Student: The target is a methyl-accepting chemotaxis protein from Acidovorax sp. Root217.

Target sequence: KIADIISVIDGIAFQTNILALNAAVEAARAGEQGRGFAVVASEVRSLAGRSAEAAKEIKSLITASVERVEQGTQLVDKAGATMTEVVAAIRRVTDIMGEISAASSEQSAGVGQVGEAVTQMDQAT

Starting binder: SLKALQKIDKKAFKKIEKLMKKVFKEDLKDGDDNIKKGRKAAKEIDKIFEKHLKKKLKVLDDDDAKEVLKAFMKIVMQ

Backbone model:
Amino acid sequence: KIADIISVIDGIAFQTNILALNAAVEAARAGEQGRGFAVVASEVRSLAGRSAEAAKEIKSLITASVERVEQGTQLVDKAGATMTEVVAAIRRVTDIMGEISAASSEQSAGVGQVGEAVTQMDQAT
Amino acid sequence: SLKALQKIDKKAFKKIEKLMKKVFKEDLKDGDDNIKKGRKAAKEIDKIFEKHLKKKLKVLDDDDAKEVLKAFMKIVMQ
């Protein structure tokens, strides 16, 4: 898609440059007799120069915008990978906490008459 | 639509080339008018070029491509 957009202006710049080259050859051939043609050749050369400069400027802006988007995408991807690691770490902590809670509940049940105290300890959230 | 753009390009540059050849032929004949005739033809070339870009703008379907061409026209036709 970006290649298509750039090709719109590259085609114009290329065609104008061909015309300027042809004009330069004919102007050189005409010498002093080609004064009117020299004015025309100068205008075509000016158009070719302005077209090439405009194409270069616009392509530079498009390239910079694409690079900025790509850099932003890479930052989002890195943040996502870091977050995945954080989630995995939290899961490991949660699993360990579940193991501690289960062990604590088993100890409390084994002490017998302190079952109501076990309920208070196990239900601590 | 690429073929339509190529056709518009061919027509416009053929027109400019024709005008340049006409000026060249007239220069070979004579005389003190030749610079004035060259200036008139140069102005006509600018008009043909601008009209060419406007035609391409109308044929383009892509809004982003239109904006790029508009920016190009603004820089070139200043």
């Amino acid at each position: 898609k970006i290649a298509d957009i750039i090709s719109v202006i590259d085609g114009i710049a290329f065609q104008t440059n061909i015309l300027a080259l042809n004009a330069a050859v004919e102007a050189a051939r005409a010498g002093e007799q080609g004064r009117g043609f020299a004015v025309v050749a100068s205008e075509v050369r000016s158009l070719a120069g302005r077209s090439a400069e405009a194409a270069k400027e616009i392509k530079s802006l498009i390239t910079a915008s694409v690079e900025r988007v790509e850099q932003g995408t890479q930052l989002v991807d890195k943040a996502g990978a870091t977050m995945t690691e954080v989630v995995a770490a939290i899961r490991r902590v949660t699993d360990i906490m579940g193991e501690i809670s289960a062990a604590s509940s088993e100890q409390s049940a084994g002490v017998g008459q302190v079952g109501e105290a076990v309920t208070q300890m196990d239900q601590a959230t | 639509s690429l073929k339509a753009l190529q056709k518009i390009d061919k027509k416009a540059f053929k027109k400019i080339e024709k005008l340049m050849k006409k000026v060249f032929k007239e220069d070979l004949k004579d005389g003190d008018d030749n610079i004035k005739k060259g200036r008139k033809a140069a102005k006509e070339i600018d008009k043909i070029f601008e009209k060419h870009l406007k035609k391409k703008l109308k044929v383009l379907d892509d809004d982003d491509a239109k904006e790029v061409l508009k920016a190009f026209m603004k820089i070139v036709m200043q």

Tutor: All the structures and binding outcomes we discuss are computed, not measured.

Student: The first trial is Gly38→Trp, in the binder's second helix. The glycine only grazes target Gly36, Val39 and Val40. What happens?

Tutor: The variant scores far below the starting design, which remains the incumbent, our best so far. No reliable binding arrangement emerges, so there are no new contacts to describe. Glycine probably allows a close approach that leaves no room for tryptophan's double ring.

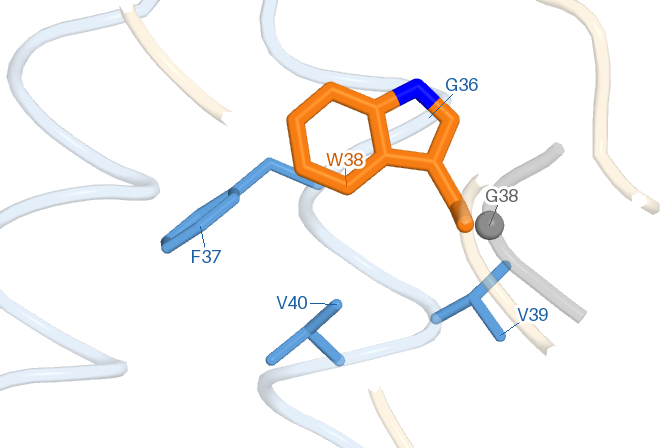
Binder Gly38→Trp, with the old residue in gray, the new one in orange, and target Gly36, Phe37, Val39 and Val40 in blue. The close-ups each come from a single predicted structure, whose polar contacts are dashed; the text goes by what most predictions agree on, which may be fewer bonds.

Student: Further along that helix, Ile45 rests against target Val44. What does Ile45→Leu do?

Tutor: It is predicted to diminish binding sharply. Leucine only skims target Val40, Glu43, Val44 and Leu47, and the binder shifts. Some contacts form elsewhere, but binder Phe13, Phe24 and Phe49 lose target Thr16, Glu26 and Ile12, respectively. The two side chains are alike in size and hydrophobicity, so isoleucine's shape may be what matters.

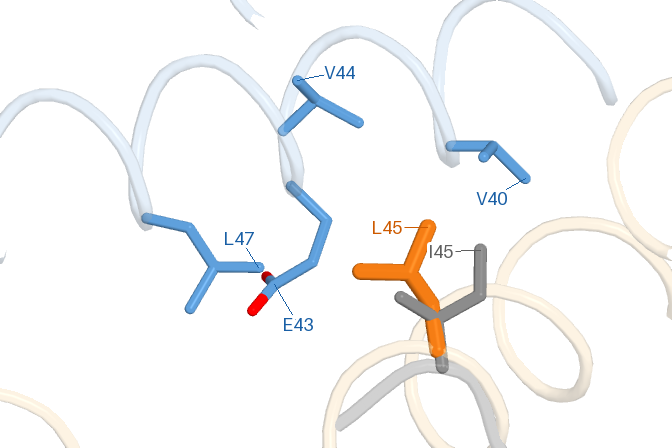
Binder Ile45→Leu near target Val40, Glu43, Val44 and Leu47, with the old binder overlaid on the new pose.

Student: In the binder's first helix, Phe13 lies against target Gln15, Thr16 and Leu19. How does Phe13→Thr fare?

Tutor: This variant is expected to be a much weaker binder, and it cannot be placed on the target with confidence. A small, polar threonine presumably cannot cover the surface that the aromatic ring buries.

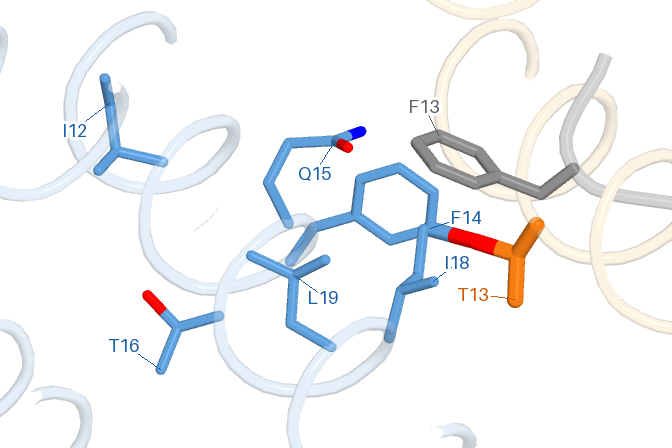
Binder Phe13→Thr, with target residues including Ile12, Gln15, Thr16 and Leu19.

Student: What about Ala42→His, in the second helix? The alanine sits against target Glu43.

Tutor: That is expected to hurt badly, again leaving no dependable pose. Histidine can in principle hydrogen-bond to glutamate, but the space that holds alanine's methyl group is probably too tight for a ring.

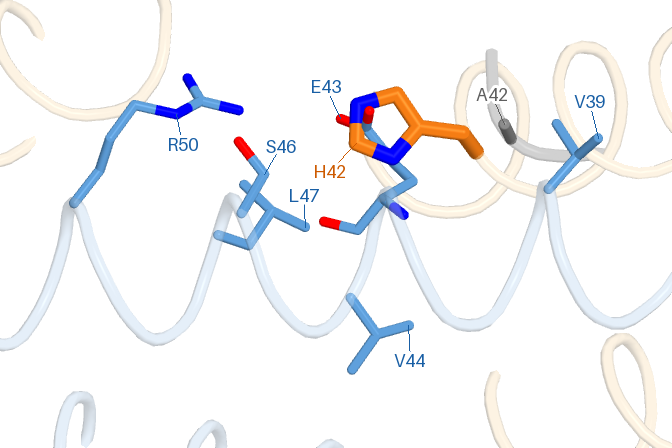
Binder Ala42→His, overlaid on the earlier pose, near target Val39, Glu43, Val44 and Leu47.

Student: Phe72, in the binder's third helix, contacts target Ile9, Ile12, Ser51, Ala54 and Ile58. What comes of Phe72→Asp?

Tutor: It scores far below the incumbent. Of those target partners, aspartate keeps only Ala54 and Ile58. The binder moves, and its Ile16, Met20 and Leu53 lose contacts, though its Val68 gains target Ile58. The likely cost is twofold: a large nonpolar ring is gone, and a charge that prefers water faces a mostly hydrophobic patch.

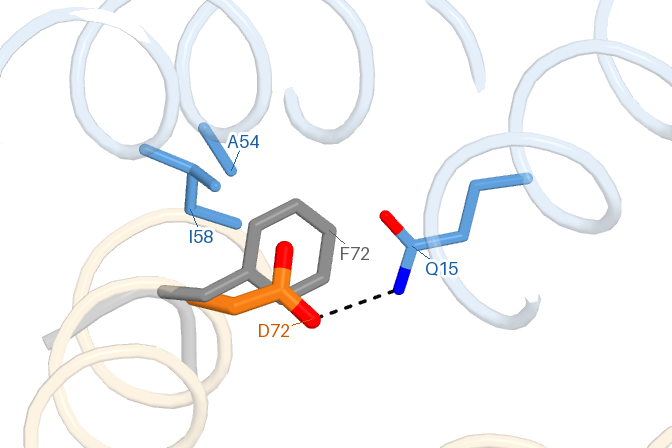
Binder Phe72→Asp with target Gln15, Ala54 and Ile58, the old binder superimposed on the new pose.

Student: Binder Lys56, late in the second helix, leans on target Ile12. What is the effect of Lys56→Met?

Tutor: It is predicted to boost binding, and the variant becomes the incumbent. Methionine contacts both Val8 and Ile12 of the target. Binder Asp64 and Leu69 pick up target Ile2 and Ile5, while binder Ile16, Met20 and Ile45 lose their packing with target Leu19, Ala23 and Val44. An uncharged side chain plausibly suits this nonpolar surface better than lysine does.

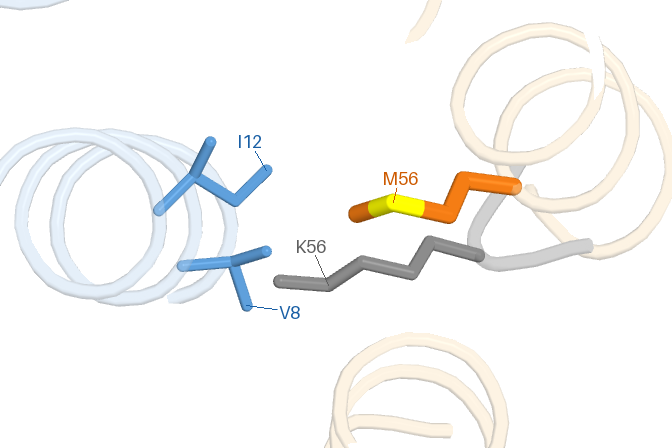
Binder Lys56→Met beside target Val8 and Ile12.

Student: With Met56 carried forward, the next trial is Val68→Ile in the third helix, where valine touches target Ile5.

Tutor: It scores about level with the incumbent, so valine stays. Isoleucine reaches target Ile2 and Ile62 as well as Ile5, but touching more residues brings no evident advantage here.

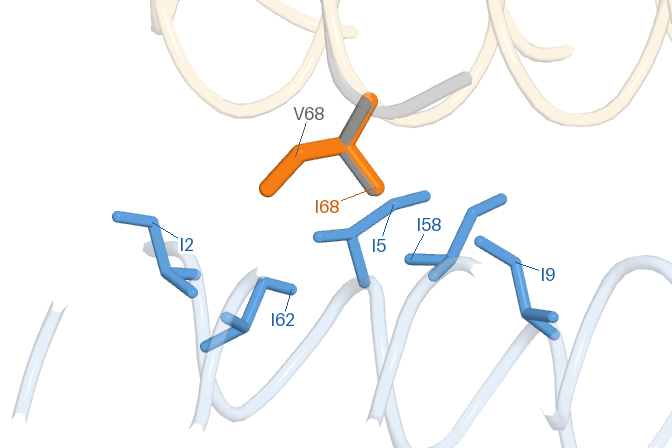
Binder Val68→Ile among target Ile2, Ile5, Ile9, Ile58 and Ile62.

Student: And Leu2→Ala, at the start of the first helix? The leucine just brushes target Asp4 and Val8.

Tutor: Predicted binding is essentially unchanged, and leucine is kept. Alanine has no lasting target contact. Binder Met20 and Ile45 regain target Ala23 and Val44, while binder Leu69 loses target Ile5. The leucine seems to contribute little in this design.

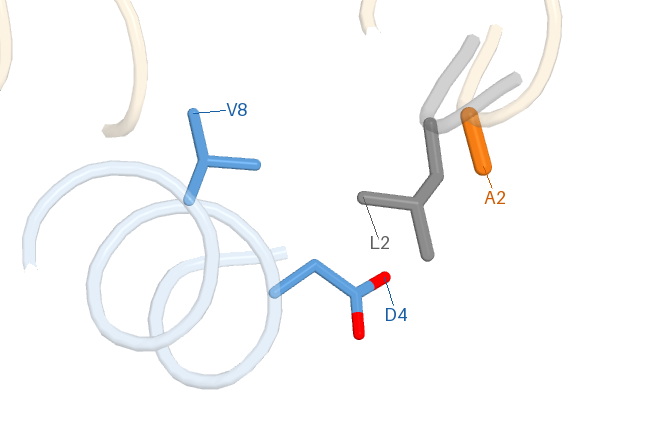
Binder Leu2→Ala near target Asp4 and Val8.

Student: In the incumbent, binder Ile45 only lightly touches target Val40, Val44 and Leu47. How does Ile45→Tyr compare?

Tutor: It is expected to be a far weaker binder. Tyrosine does settle against target Glu43, Val44 and Leu47, and other contacts appear, but binder Phe13 and Glu17 lose target Ile12 and Leu19. Since leucine also fares poorly, isoleucine's branching near the backbone may help seat the binder's helices, even with little direct target contact.

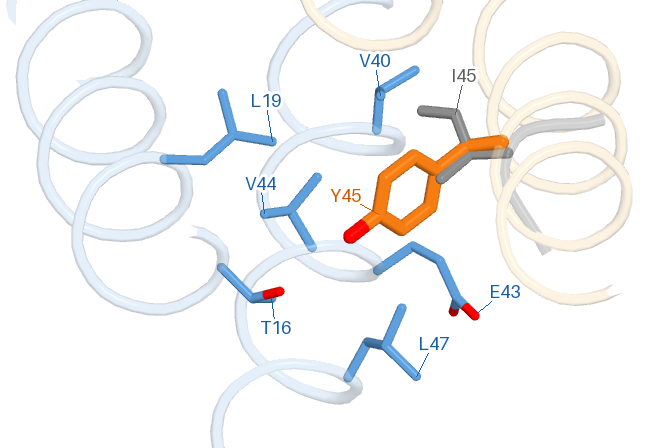
Binder Ile45→Tyr, with target residues including Val40, Glu43, Val44 and Leu47.

Student: Asp46, in the binder's second helix, lies against target Glu43, putting two negative charges close together. What does Asp46→Asn change?

Tutor: It is expected neither to help nor to hurt, so aspartate remains. Asparagine removes the like-charge pairing and hydrogen-bonds to target Glu43, and binder Leu2 gains target Asp4. The contacts do not explain why this brings no benefit.

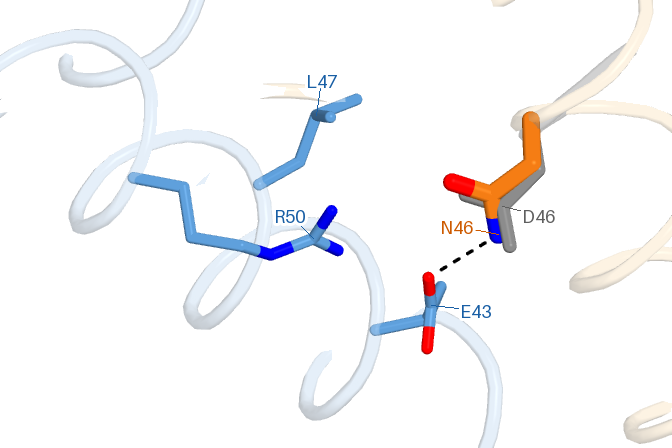
Binder Asp46→Asn facing target Glu43, Leu47 and Arg50.

Student: A turn further on, binder Phe49 contacts target Ile12 and Leu47. What happens with Phe49→Leu?

Tutor: The variant scores below the incumbent. Leucine keeps target Leu47 but loses Ile12, although binder Leu2 again gains target Asp4. Being hydrophobic is apparently not enough, as the ring's reach may be needed to bridge two target helices.

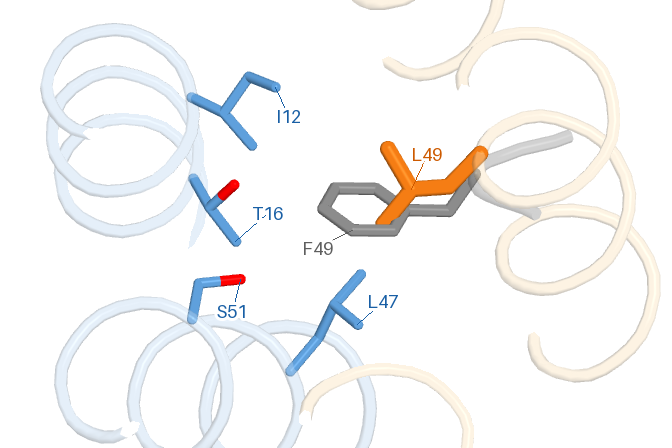
Binder Phe49→Leu with target Ile12, Thr16, Leu47 and Ser51.

Student: Back in the first helix, binder Asp9 makes only glancing contact with target Ile12. What about Asp9→Gln?

Tutor: This substitution is expected to help, and it joins Met56 in a new incumbent. Glutamine lies against target Ile12 and hydrogen-bonds to target Gln15 and the backbone of Gly11. Binder Leu2 and Met20 also gain target Asp4 and Leu19. The likely advantage is a longer side chain whose amide can donate hydrogen bonds, which a charged aspartate cannot.

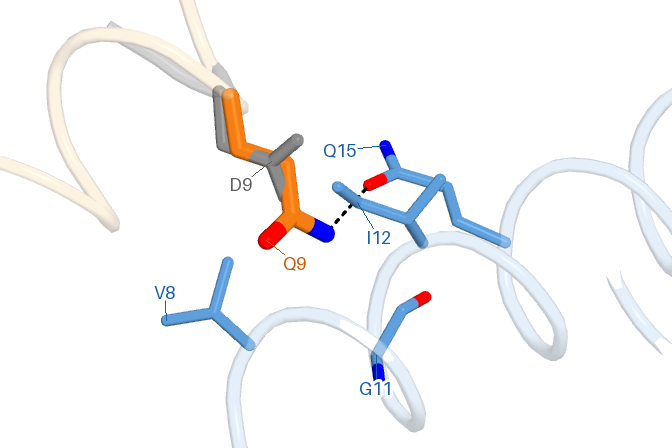
Binder Asp9→Gln alongside target Val8, Gly11, Ile12 and Gln15.

Student: From that incumbent comes Phe49→Pro, replacing the ring that spans target Ile12 and Leu47. How does it do?

Tutor: It is predicted to diminish binding greatly. Proline holds only target Leu47. Binder Gln9 loses its bond to target Gly11, and binder Met56 loses target Ile12, while gains include a salt bridge from binder Asp46 to target Arg50. Proline shares leucine's lack of reach and probably also distorts the helix, since it has no backbone amide hydrogen.

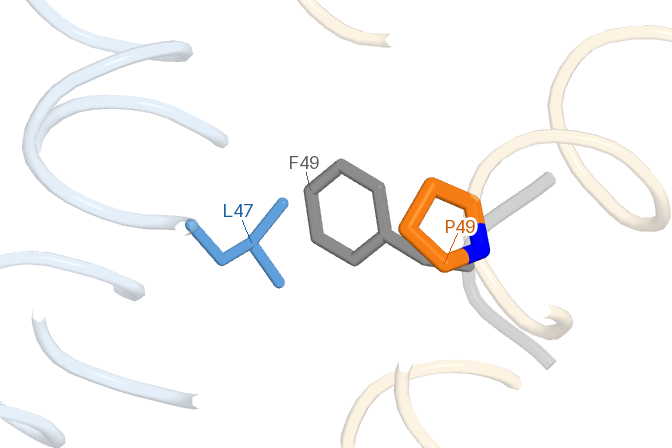
Binder Phe49→Pro beside target Leu47, with the old binder overlaid on the new pose.

Student: Early in the second helix, binder Ile35 rests on target Arg35. What is the outcome of Ile35→Tyr?

Tutor: The two designs score about the same, and isoleucine stays. Tyrosine contacts target Val39 instead, so it may simply trade one peripheral contact for another.

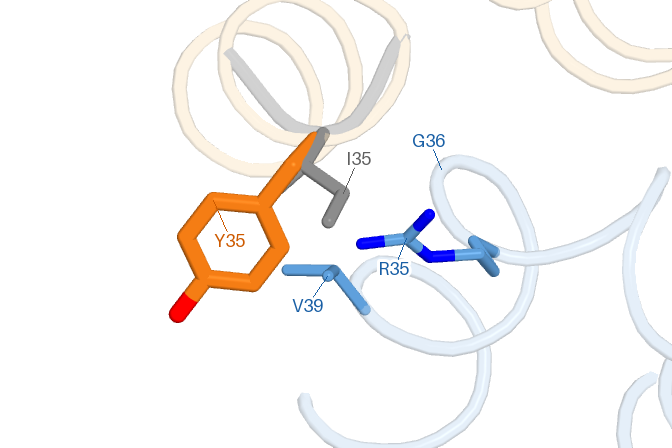
Binder Ile35→Tyr near target Arg35, Gly36 and Val39.

Student: Val68→Ile comes up again, now with Gln9 in the binder and the valine touching target Ile5 and Ile58. What happens in this setting?

Tutor: Binding is again predicted to be similar, and valine is retained. Isoleucine keeps both contacts and adds target Ile2. Either branched side chain seems adequate for this hydrophobic patch.

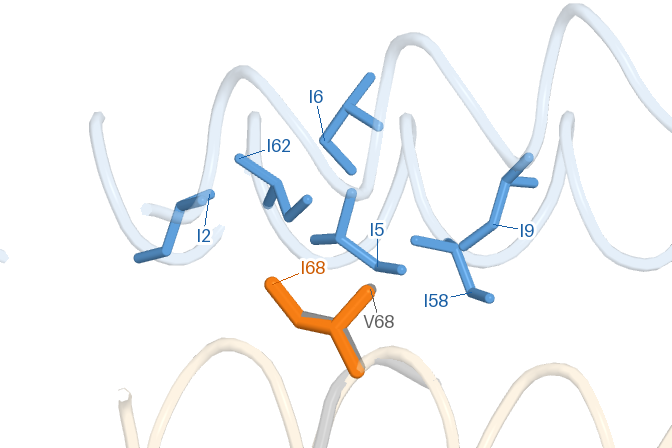
Binder Val68→Ile, with target residues including Ile2, Ile5, Ile58 and Ile62.

Student: Also in the third helix, binder Ile75 meets target Ala54 and Glu57. What does Ile75→Leu do?

Tutor: It scores on a par with the incumbent and is not adopted. Leucine keeps target Ala54 and exchanges Glu57 for Ile58. This site appears less sensitive to shape than binder position 45, where the same substitution is costly.

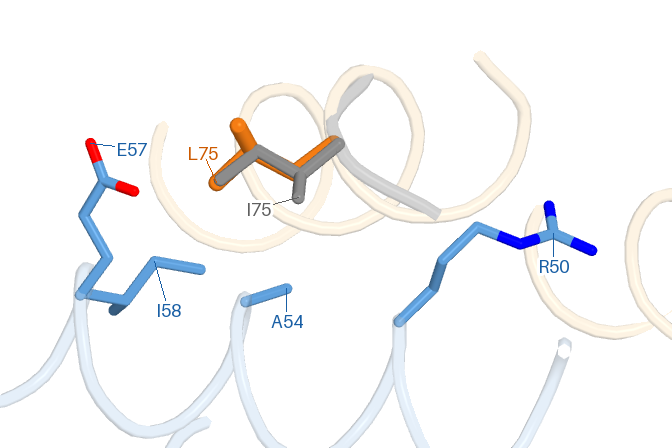
Binder Ile75→Leu with target Arg50, Ala54, Glu57 and Ile58.

Student: Binder Val59, at the end of the second helix, has no persistent contact with the target. And Val59→Ala?

Tutor: No real change in binding is expected, so valine stays. Alanine makes no stable contact either, and neighboring binder Leu60 loses target Ile5. The position is probably too far from the target to matter much.

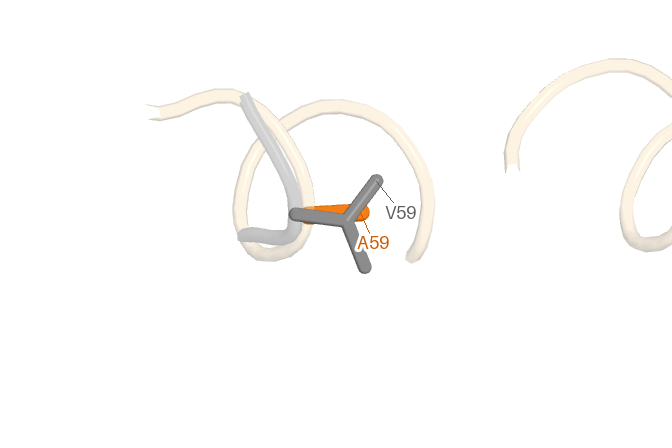
Binder Val59→Ala, with no target residue close enough to draw.

Student: Binder Met56 lies against target Val8 and Ile12. How does Met56→Gln fare?

Tutor: It scores roughly even with the incumbent, which keeps methionine. Glutamine only grazes those two residues, and binder Phe13 and Met20 lose target Ile12 and Leu19. This suggests that the earlier gain at position 56 owes more to removing lysine, perhaps its charge, than to methionine's packing.

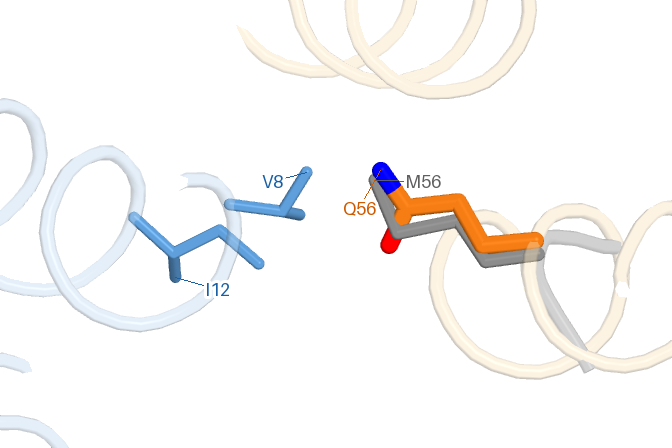
Binder Met56→Gln next to target Val8 and Ile12.

Student: Which design is best overall?

Tutor: The one carrying Lys56→Met and Asp9→Gln. It is expected to be a much stronger binder than the starting design, and its interface is predicted with confidence.

Final binder: SLKALQKIQKKAFKKIEKLMKKVFKEDLKDGDDNIKKGRKAAKEIDKIFEKHLKKMLKVLDDDDAKEVLKAFMKIVMQ

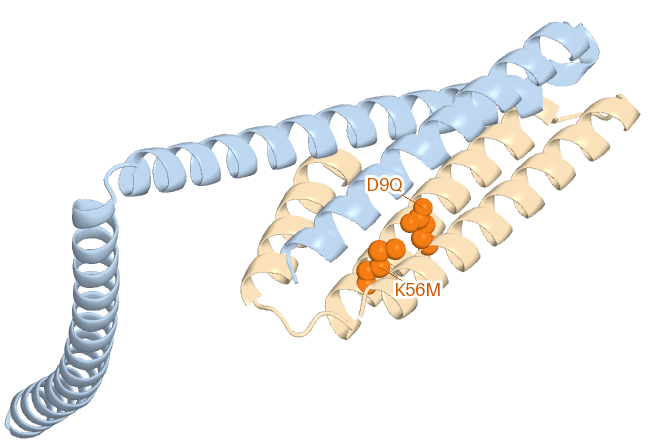
The whole final complex, with the target pale blue, the binder pale orange, and binder Gln9 and Met56 as orange spheres.

Student: So what does this target want from a binder?

Tutor: The predictions favor broad nonpolar coverage of its helices, carried by three binder rings. Phe13 covers target Ile12, Gln15, Thr16 and Leu19. Binder Phe49 bridges target Ile12 and Leu47, and binder Phe72 sits among target Ile9, Ile12, Ser51, Ala54 and Ile58.

Around target Ile12, they also favor glutamine at binder position 9, with its hydrogen bonds, and an uncharged methionine or glutamine at 56. At the far end, binder Asp27 hydrogen-bonds to the backbone of target Arg35, Gly36 and Phe37, and binder Met20, Val23 and Phe24 gather around that phenylalanine, though no trial tests these positions.

Student: And what should a design avoid?

Tutor: On the binder, the predictions argue against bulky replacements for Gly38 or Ala42, against leucine or tyrosine in place of Ile45, and against trading the three rings for smaller, polar, charged or helix-breaking residues. Binder positions 2, 35, 46, 59, 68 and 75 tolerate the substitutions tried, but an extra contact or hydrogen bond there does not by itself improve predicted binding.